The target is UPF0102 protein AZKH_3739, from Betaproteobacteria.

Target sequence: MREEKGNTGAGIVDPARGAKQARGKAAEMLAERFLSSRGVTTIARNVRCRGGEVDLICFDRGAVVFVEVRLRTNPRFGGAAASITATKRRRIELAARWWLYGAGRRHAERPCRFDAILLSSLDEDGIDWIRGAFDACFA

Starting nanobody, numbered sequentially along the chain: QVQLQESGGGLVQAGGSLRLSCKASGIIFGIRLMTWYRQAPGKERELVALILKSGLPFTVDSVKGRFTISRDNVQNTVYLEMNNLKPEDTAVYYCNALDLELNRDYWGQGTQVTVSS

A model of the two together, with the target as the first chain:
Amino acid sequence: MREEKGNTGAGIVDPARGAKQARGKAAEMLAERFLSSRGVTTIARNVRCRGGEVDLICFDRGAVVFVEVRLRTNPRFGGAAASITATKRRRIELAARWWLYGAGRRHAERPCRFDAILLSSLDEDGIDWIRGAFDACFA
Amino acid sequence: QVQLQESGGGLVQAGGSLRLSCKASGIIFGIRLMTWYRQAPGKERELVALILKSGLPFTVDSVKGRFTISRDNVQNTVYLEMNNLKPEDTAVYYCNALDLELNRDYWGQGTQVTVSS
């Protein structure tokens, strides 16, 4: 007998939210592996404060690197690669400052930079690493 | 269309093991990511483990070392090997498949895992 009752999971699972969560995690996992293969080690992940968020905080040859990870949704227009907005930059900078005054305090005197990792797919072939994706650092 | 068939749930004593399976069938060429979620009574659904088409796996910290995700690309089946089960692992477990090119998710019906103390 075919079972259809309740097996669709209506009301138990939020398909749209689940899809975004898993794809974001997959993108971050690939970014971290990619950076690790190039000697960039992760020191913190998904740092959040009020009004701010940064995906990865890494260490690269004496510098602290704040990394935004984006999965491209529209490659035709350059999508996420072209449009780390001023608002997004401010959110990343706020989280970076918050972290450097707290959990990352021992790194506060190091040079820092802001990078982006752009993925065109969920595999290793589509990774574009933009070093110094925006110029803002603490002044 | 993609159909997901989950199996392997059931009742098990604390400390025991179960192996969940999720077989994908239909037009599966675009499936890039397979994921296990779980939802306990009264709680929000949470991510448990995911695996890329390449075989690259991930499990959340709460189950790391106890749960292992793997896949068989010939049979288009993803497995969740669950060891040292605890009462807090009790939940309905759901398989999800993401077709990235169509930007579409597919869900299984869920399989109940119950861990008695």
């Amino acid at each position: 007998m075919r079972e259809e009752k309740g097996n669709t999971g209506a009301g138990i699972v939020d398909p749209a939210r689940g899809a975004k969560q898993a794809r974001g995690k997959a993108a971050e996992m690939l970014a971290e592996r990619f950076l690790s293969s190039r000697g960039v080690t992760t020191i913190a992940r998904n740092v959040r404060c009020r009004g701010g968020e940064v995906d990865l905080i890494c260490f690269d040859r004496g510098a602290v690197v704040f990394v935004e990870v984006r999965l491209r949704t529209n490659p035709r227009f350059g999508g996420a690669a072209a449009s780390i907005t001023a608002t997004k930059r401010r959110r990343i900078e706020l989280a970076a400052r918050w972290w450097l005054y707290g959990a990352g305090r021992r790194h506060a005197e190091r040079p820092c930079r802001f990078d982006a990792i752009l993925l065109s797919s969920l595999d290793e072939d589509g990774i574009d690493w933009i070093r110094g994706a925006f110029d803002a650092c603490f002044a | 269309q993609v159909q997901l068939q989950e199996s392997g749930g059931g009742l098990v004593q604390a400390g025991g093991s179960l192996r969940l399976s999720c077989k994908a069938s239909g037009i599966i060429f675009g499936i890039r990511l397979m994921t296990w979620y779980r939802q306990a009574p009264g709680k929000e659904r949470e991510l448990v483990a995911l695996i890329l088409k390449s075989g690259l796996p991930f499990t959340v910290d709460s189950v790391k070392g106890r749960f292992t995700i793997s896949r068989d690309n010939v049979q288009n089946t993803v497995y969740l090997e669950m060891n040292n089960l605890k009462p807090e692992d009790t939940a309905v477990y759901y398989c999800n498949a993401l077709d990235l090119e169509l930007n579409r998710d597919y869900w299984g019906q869920g399989t109940q895992v119950t861990v008695s103390s």

All structures and binding outcomes here are computer predictions, judged by how a model scores the interface, and none is measured.

## Variant 1: L100V

We begin in the binder's CDR3 with L100V, which ranks about level with the starting design. Leucine rests against target L71 and S121, while the shorter valine keeps S121 and trades L71 for L122. Other contacts come and go, including a new hydrogen bond from binder Y37 to the backbone of target A19. The exchanges seem to balance, and the starting design remains the running best.

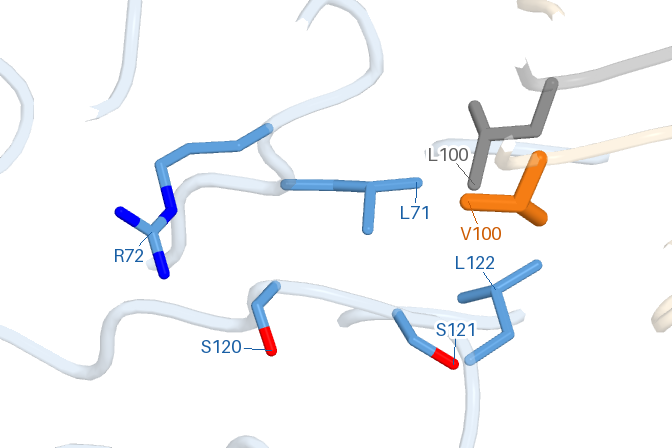
L100V beside target L71, S121 and L122, with the old side chain in gray, the new one in orange and target residues in blue. Dashes in these pictures mark polar contacts in a single prediction; the text follows the consensus of the predictions, so the two can differ.

## Variant 2: L98Y

L98Y, also in CDR3, is predicted to bind more tightly. Leucine touches target R23, on a helix; tyrosine keeps that contact and also reaches L122, on a loop. The larger ring plausibly helps by spanning these two parts of the site. Binder N103 also picks up target T73, though the salt bridge from binder R32 to target D123 is lost. We carry Y98 forward.

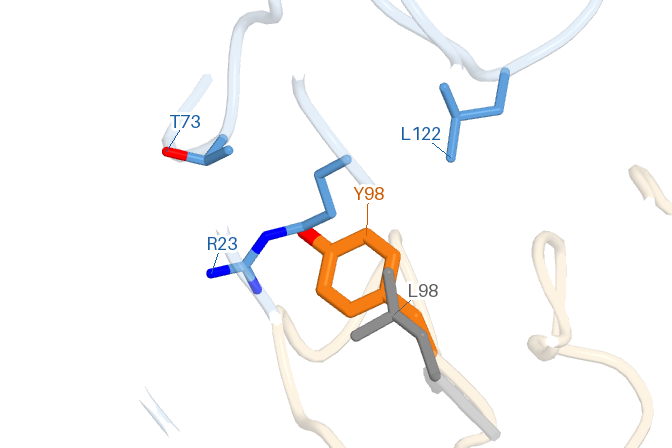
L98Y with target R23, T73 and L122.

## Variant 3: T35F and L52H

Pairing T35F in CDR1 with L52H in CDR2 gives a variant that ranks far lower. In the running best, binder T35 lies against target A22, and binder L52 against target L30. The variant cannot be placed reliably on the target, so we have no new contacts to inspect. Phenylalanine may crowd the helix, or polar histidine may suit a leucine neighbor poorly. Neither replacement is kept.

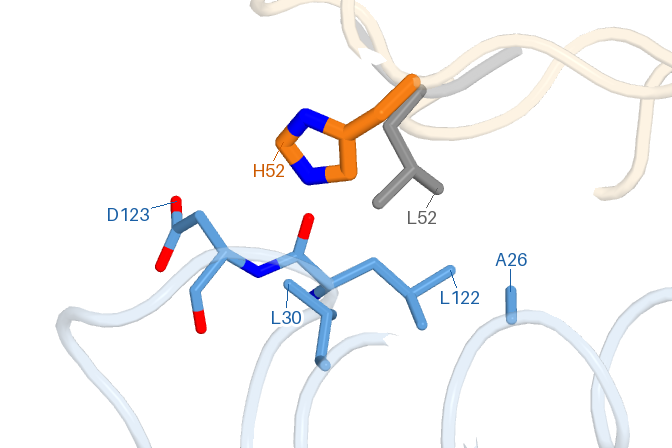
L52H laid onto the earlier design's pose, near target A26, L30, L122 and D123.

## Variant 4: I27Y and L100P

With I27Y in CDR1 and L100P in CDR3, the design is superior by the score. Position 27 has no consistent contact before or after, and proline keeps target S121 while giving up L71. The binder shifts: its R32 regains the salt bridge to target D123, and its N103 hydrogen-bonds to the backbone of target T73, while contacts with target A19 and R33 drop away.

Proline restricts the backbone and may hold CDR3 in a useful shape, but we cannot separate its effect from the tyrosine's. Both enter the running best.

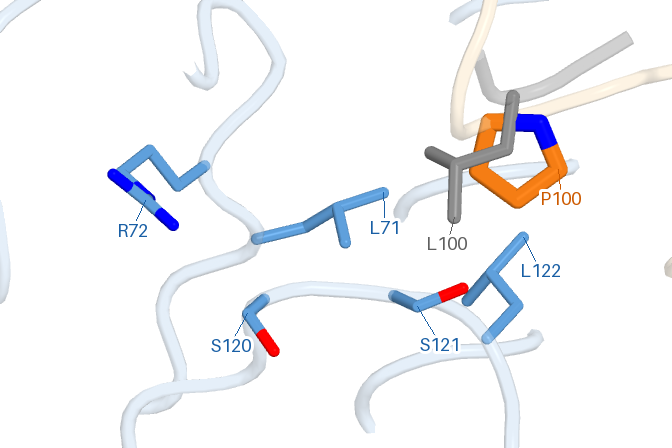
L100P among target L71, R72, S120, S121 and L122.

## Variant 5: L56F

In CDR2, L56F leaves predicted binding essentially unchanged. Leucine touches target M29, and phenylalanine extends to R33 as well. However, the binder moves, and its N103 loses the hydrogen bond to target T73. The extra reach brings no net benefit, so L56 stays.

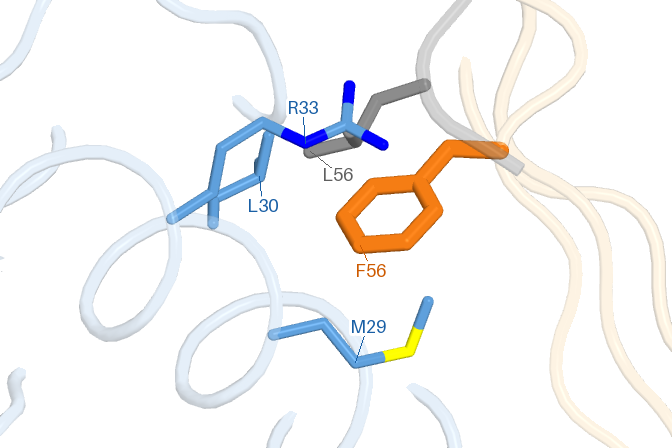
L56F next to target M29, L30 and R33.

## Variant 6: L52V and F58V

The CDR2 replacements L52V and F58V are together computed to be strongly unfavorable. Position 52 keeps target L30 but loses A26, and position 58 keeps target M29 but loses K25. The binder settles differently, with its L50 moving from target M29 to A26.

Valine is still hydrophobic, so the likely problem is its short, branched shape, at one or both positions. The running best stands.

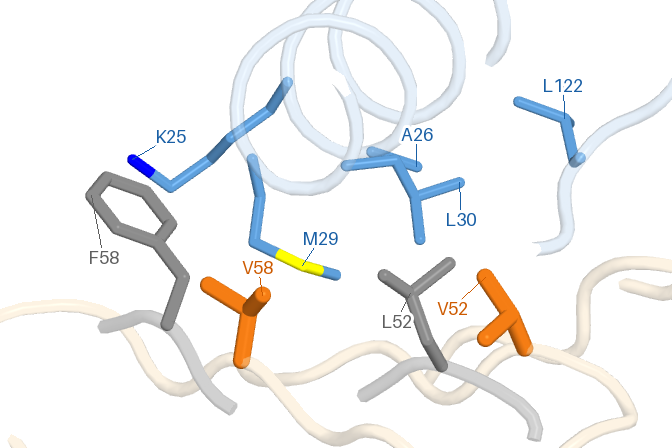
L52V and F58V with target K25, A26, M29 and L30.

## Variant 7: R32K and S54V

Next come R32K in CDR1 and S54V in CDR2, and the pair ranks higher. Like arginine, lysine lies against target L122 and forms a salt bridge with D123, but it adds a hydrogen bond to S121. At position 54, serine only grazes target R33, whereas valine sits against D123.

Binder L56 also gains target L30 and R33, and binder P100 gains target L122, although a few contacts elsewhere lapse. A closer fit around the target's S121–D123 loop may explain the gain, and either replacement could contribute. We keep both.

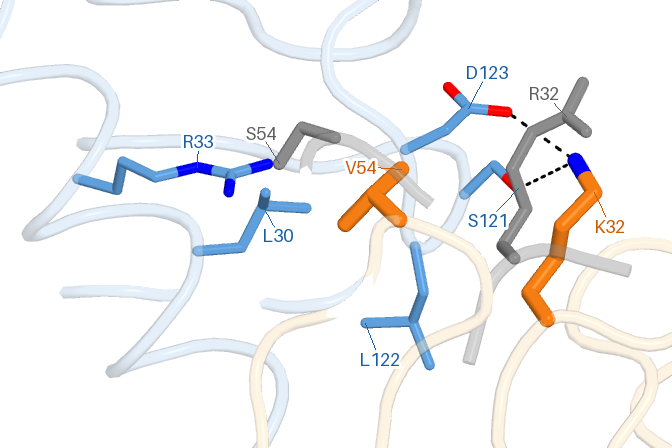
R32K and S54V with target L30, R33, S121, L122 and D123.

## Variant 8: P57T and N103D

Combining P57T in CDR2 with N103D in CDR3 is computed to be neutral. Proline and threonine alike only brush target M29. Aspartate keeps asparagine's contact with target T73 and adds a salt bridge to R23. The charges are complementary, yet the pair brings no advantage and is set aside.

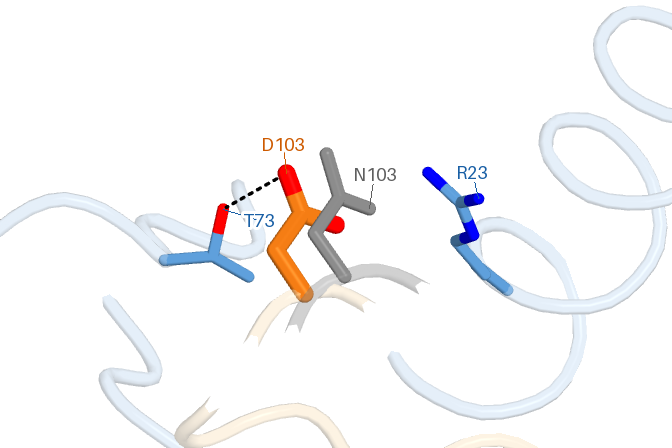
N103D beside target R23 and T73.

## Variant 9: F58S and N103D

Here N103D comes with F58S in CDR2, and the variant roughly ties with the running best. Aspartate again pairs with target R23, now also hydrogen-bonding to T73. Serine at 58 keeps target M29 but loses the ring's contact with K25.

So the ring can go, at least in this setting. That points toward L52V as the larger problem in variant 6, although the background and the replacement at 58 both differ. Nothing is carried forward.

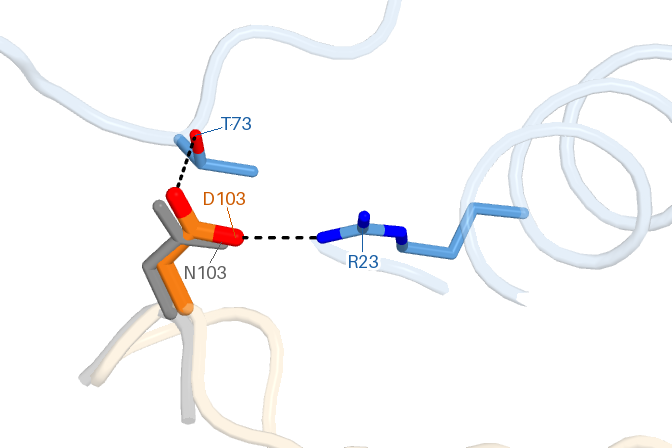
N103D, from the variant that includes F58S, with target R23 and T73.

## Variant 10: E101G

E101G, in CDR3, makes little difference to the ranking. Neither residue holds a steady contact with the target. Elsewhere, binder L33 regains target A22 and binder W107 regains target P15, with no evident benefit. The charge at 101 appears unimportant to the interface, and we retain the running best.

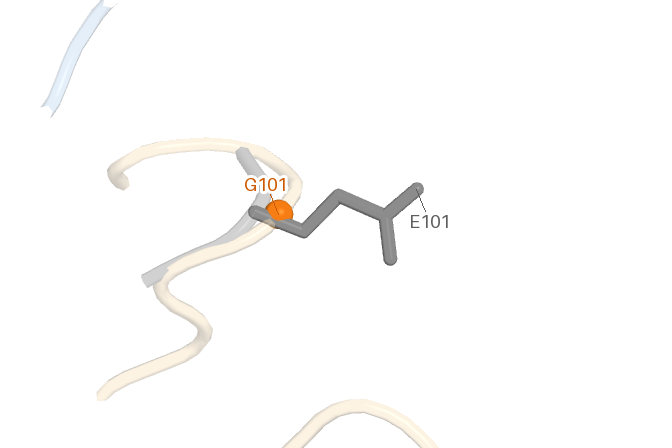
E101G, with no target residue near enough to be drawn.

## Variant 11: K32M and N103Y

A variant carrying K32M in CDR1 and N103Y in CDR3 is predicted to bind more weakly. Methionine is about as long as lysine but uncharged, and it loses the hold on target S121, L122 and D123. Tyrosine does more than asparagine, hydrogen-bonding to target R72 and lying along T73, N74 and P75.

Meanwhile the binder shifts, its V54 leaving target D123 and its L56 leaving target L30 and R33. A reasonable reading is that the new CDR3 contacts cannot repay the loss of the charged anchor, though neither replacement is tested alone. Both are dropped.

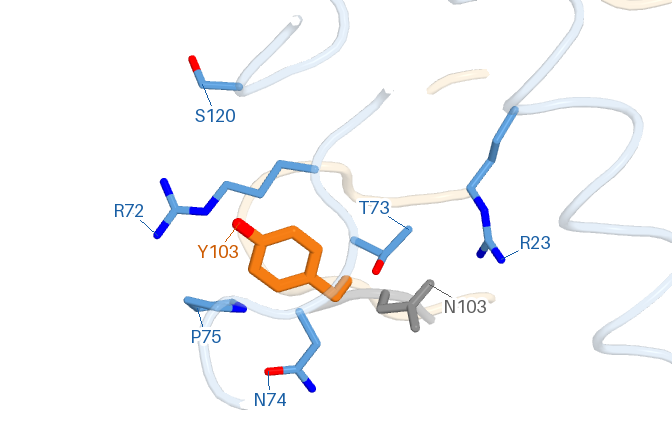
N103Y with target R23, R72, T73, N74 and P75.

## Variant 12: L50W and P100T

L50W in CDR2, together with P100T in CDR3, is inferior by the score. Tryptophan keeps leucine's contacts with target A22, K25 and M29 and adds A26. Threonine stays on target L122 and hydrogen-bonds to S121, which proline simply touches.

These local contacts do not explain the decline. Binder L56 does lose target L30 and R33, so the bulky ring may displace CDR2, or removing proline may loosen CDR3. We stay with L50 and P100.

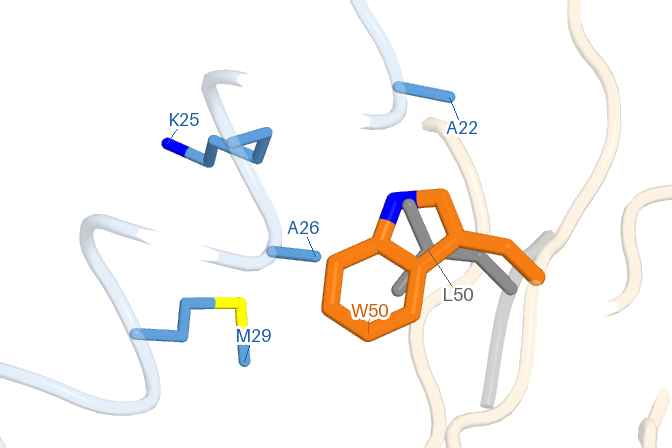
L50W against target A22, K25, A26 and M29.

## Variant 13: N103V

Back in CDR3, N103V ranks on a par with the running best. Valine preserves the contact with target T73 and adds P75, while binder W107 returns to target P15. This spot apparently accepts a small nonpolar side chain as readily as a polar one. N103 remains.

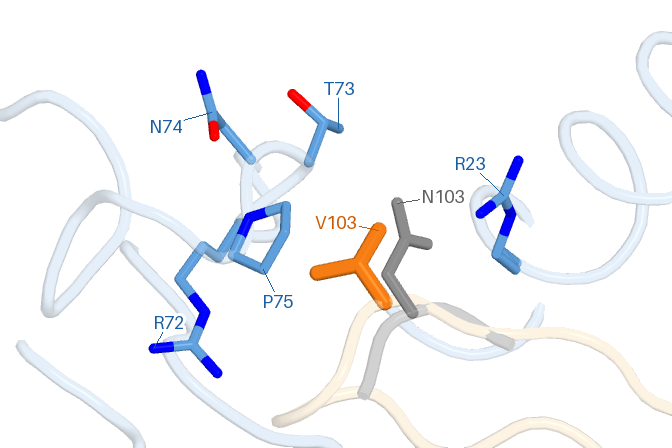
N103V near target R23, T73 and P75.

## Variant 14: N103D

On its own, N103D is predicted to bind about as tightly as the running best. The contact with target T73 persists, and the salt bridge to R23 appears again. With no companion replacement to mask a benefit, we can infer that this bridge adds little. Perhaps stripping water from the charges offsets their attraction, or perhaps binder D105 already satisfies that arginine. The replacement is not adopted.

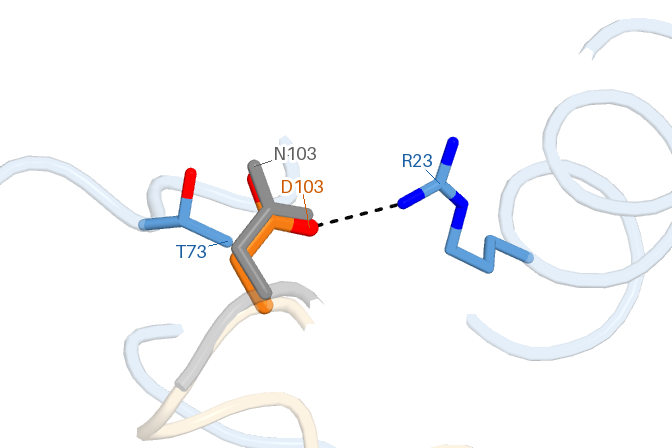
N103D alone, with target R23 and T73.

## Variant 15: Y98H and D105M

Making Y98H and D105M together in CDR3 is computed to be unfavorable. Histidine still touches target R23 but no longer reaches L122. Methionine rests on target A19 and gives up aspartate's salt bridge to R23. Either loss could matter, and the first fits the idea that tyrosine usefully spans helix and loop. The running best keeps Y98 and D105.

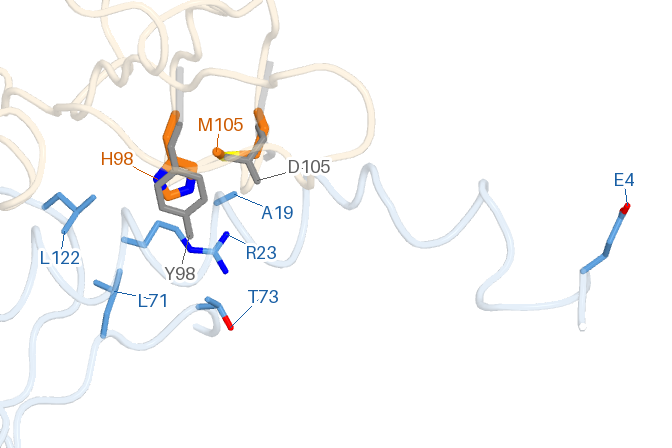
Y98H and D105M with target A19, R23, T73 and L122.

## Variant 16: R104V

R104V, also in CDR3, is about equivalent by the score. Neither arginine nor valine engages the target consistently, and the return of binder L33 to target A22 brings no clear gain. This side chain seems to contribute little to the interface, and R104 stays.

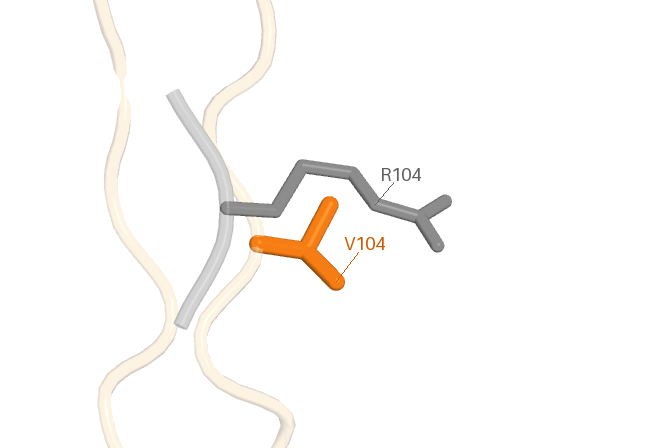
R104V, with no target residue close enough to show.

## The overall design

The overall best is variant 7, which carries I27Y, R32K, S54V, L98Y and L100P. It ranks far higher than the starting design, and its interface is predicted with confidence.

Its sequence: QVQLQESGGGLVQAGGSLRLSCKASGYIFGIKLMTWYRQAPGKERELVALILKVGLPFTVDSVKGRFTISRDNVQNTVYLEMNNLKPEDTAVYYCNAYDPELNRDYWGQGTQVTVSS

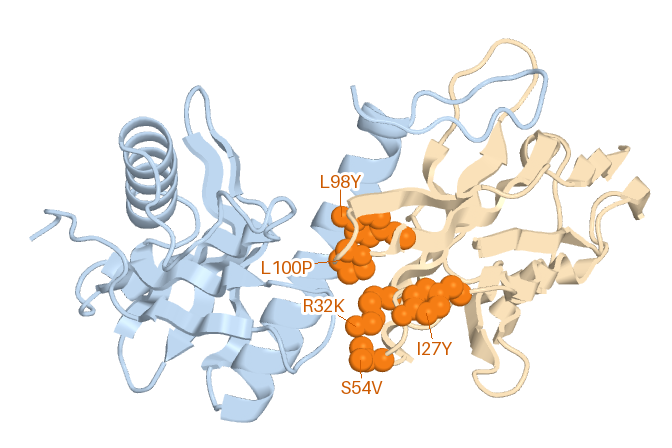
The whole final complex, with the target in pale blue, the binder in pale orange and side chains that differ from the start as orange spheres.

So what does this target want from a binder? Along its helical surface from A22 to R33, the predictions favor medium-sized hydrophobic side chains, supplied by leucines at binder positions 33, 50, 52 and 56. Binder F58 joins them but seems more replaceable. From the framework, binder Y37 hydrogen-bonds to the backbone of target G18, and binder L47 lies against target Q21.

At the target's S121–D123 loop, the predictions favor a positive charge at binder position 32, best seen as lysine alongside V54. They also favor proline at 100, though it arrives together with Y27. The clearest single gain is tyrosine at 98, reaching both target L122 and R23, while binder D105 offers that arginine a negative partner.

The predictions argue against the combinations that shorten or polarize binder L52, add large rings at 35 or 50, or remove the charge at 32 or 105, though each warning rests on paired replacements. Extra contacts from binder positions 56 and 103 bring no predicted gain, nor do the changes at 101 and 104. What the predictions favor overall is a well-fitted hydrophobic face on the helix, joined to a charged hold on the neighboring loop.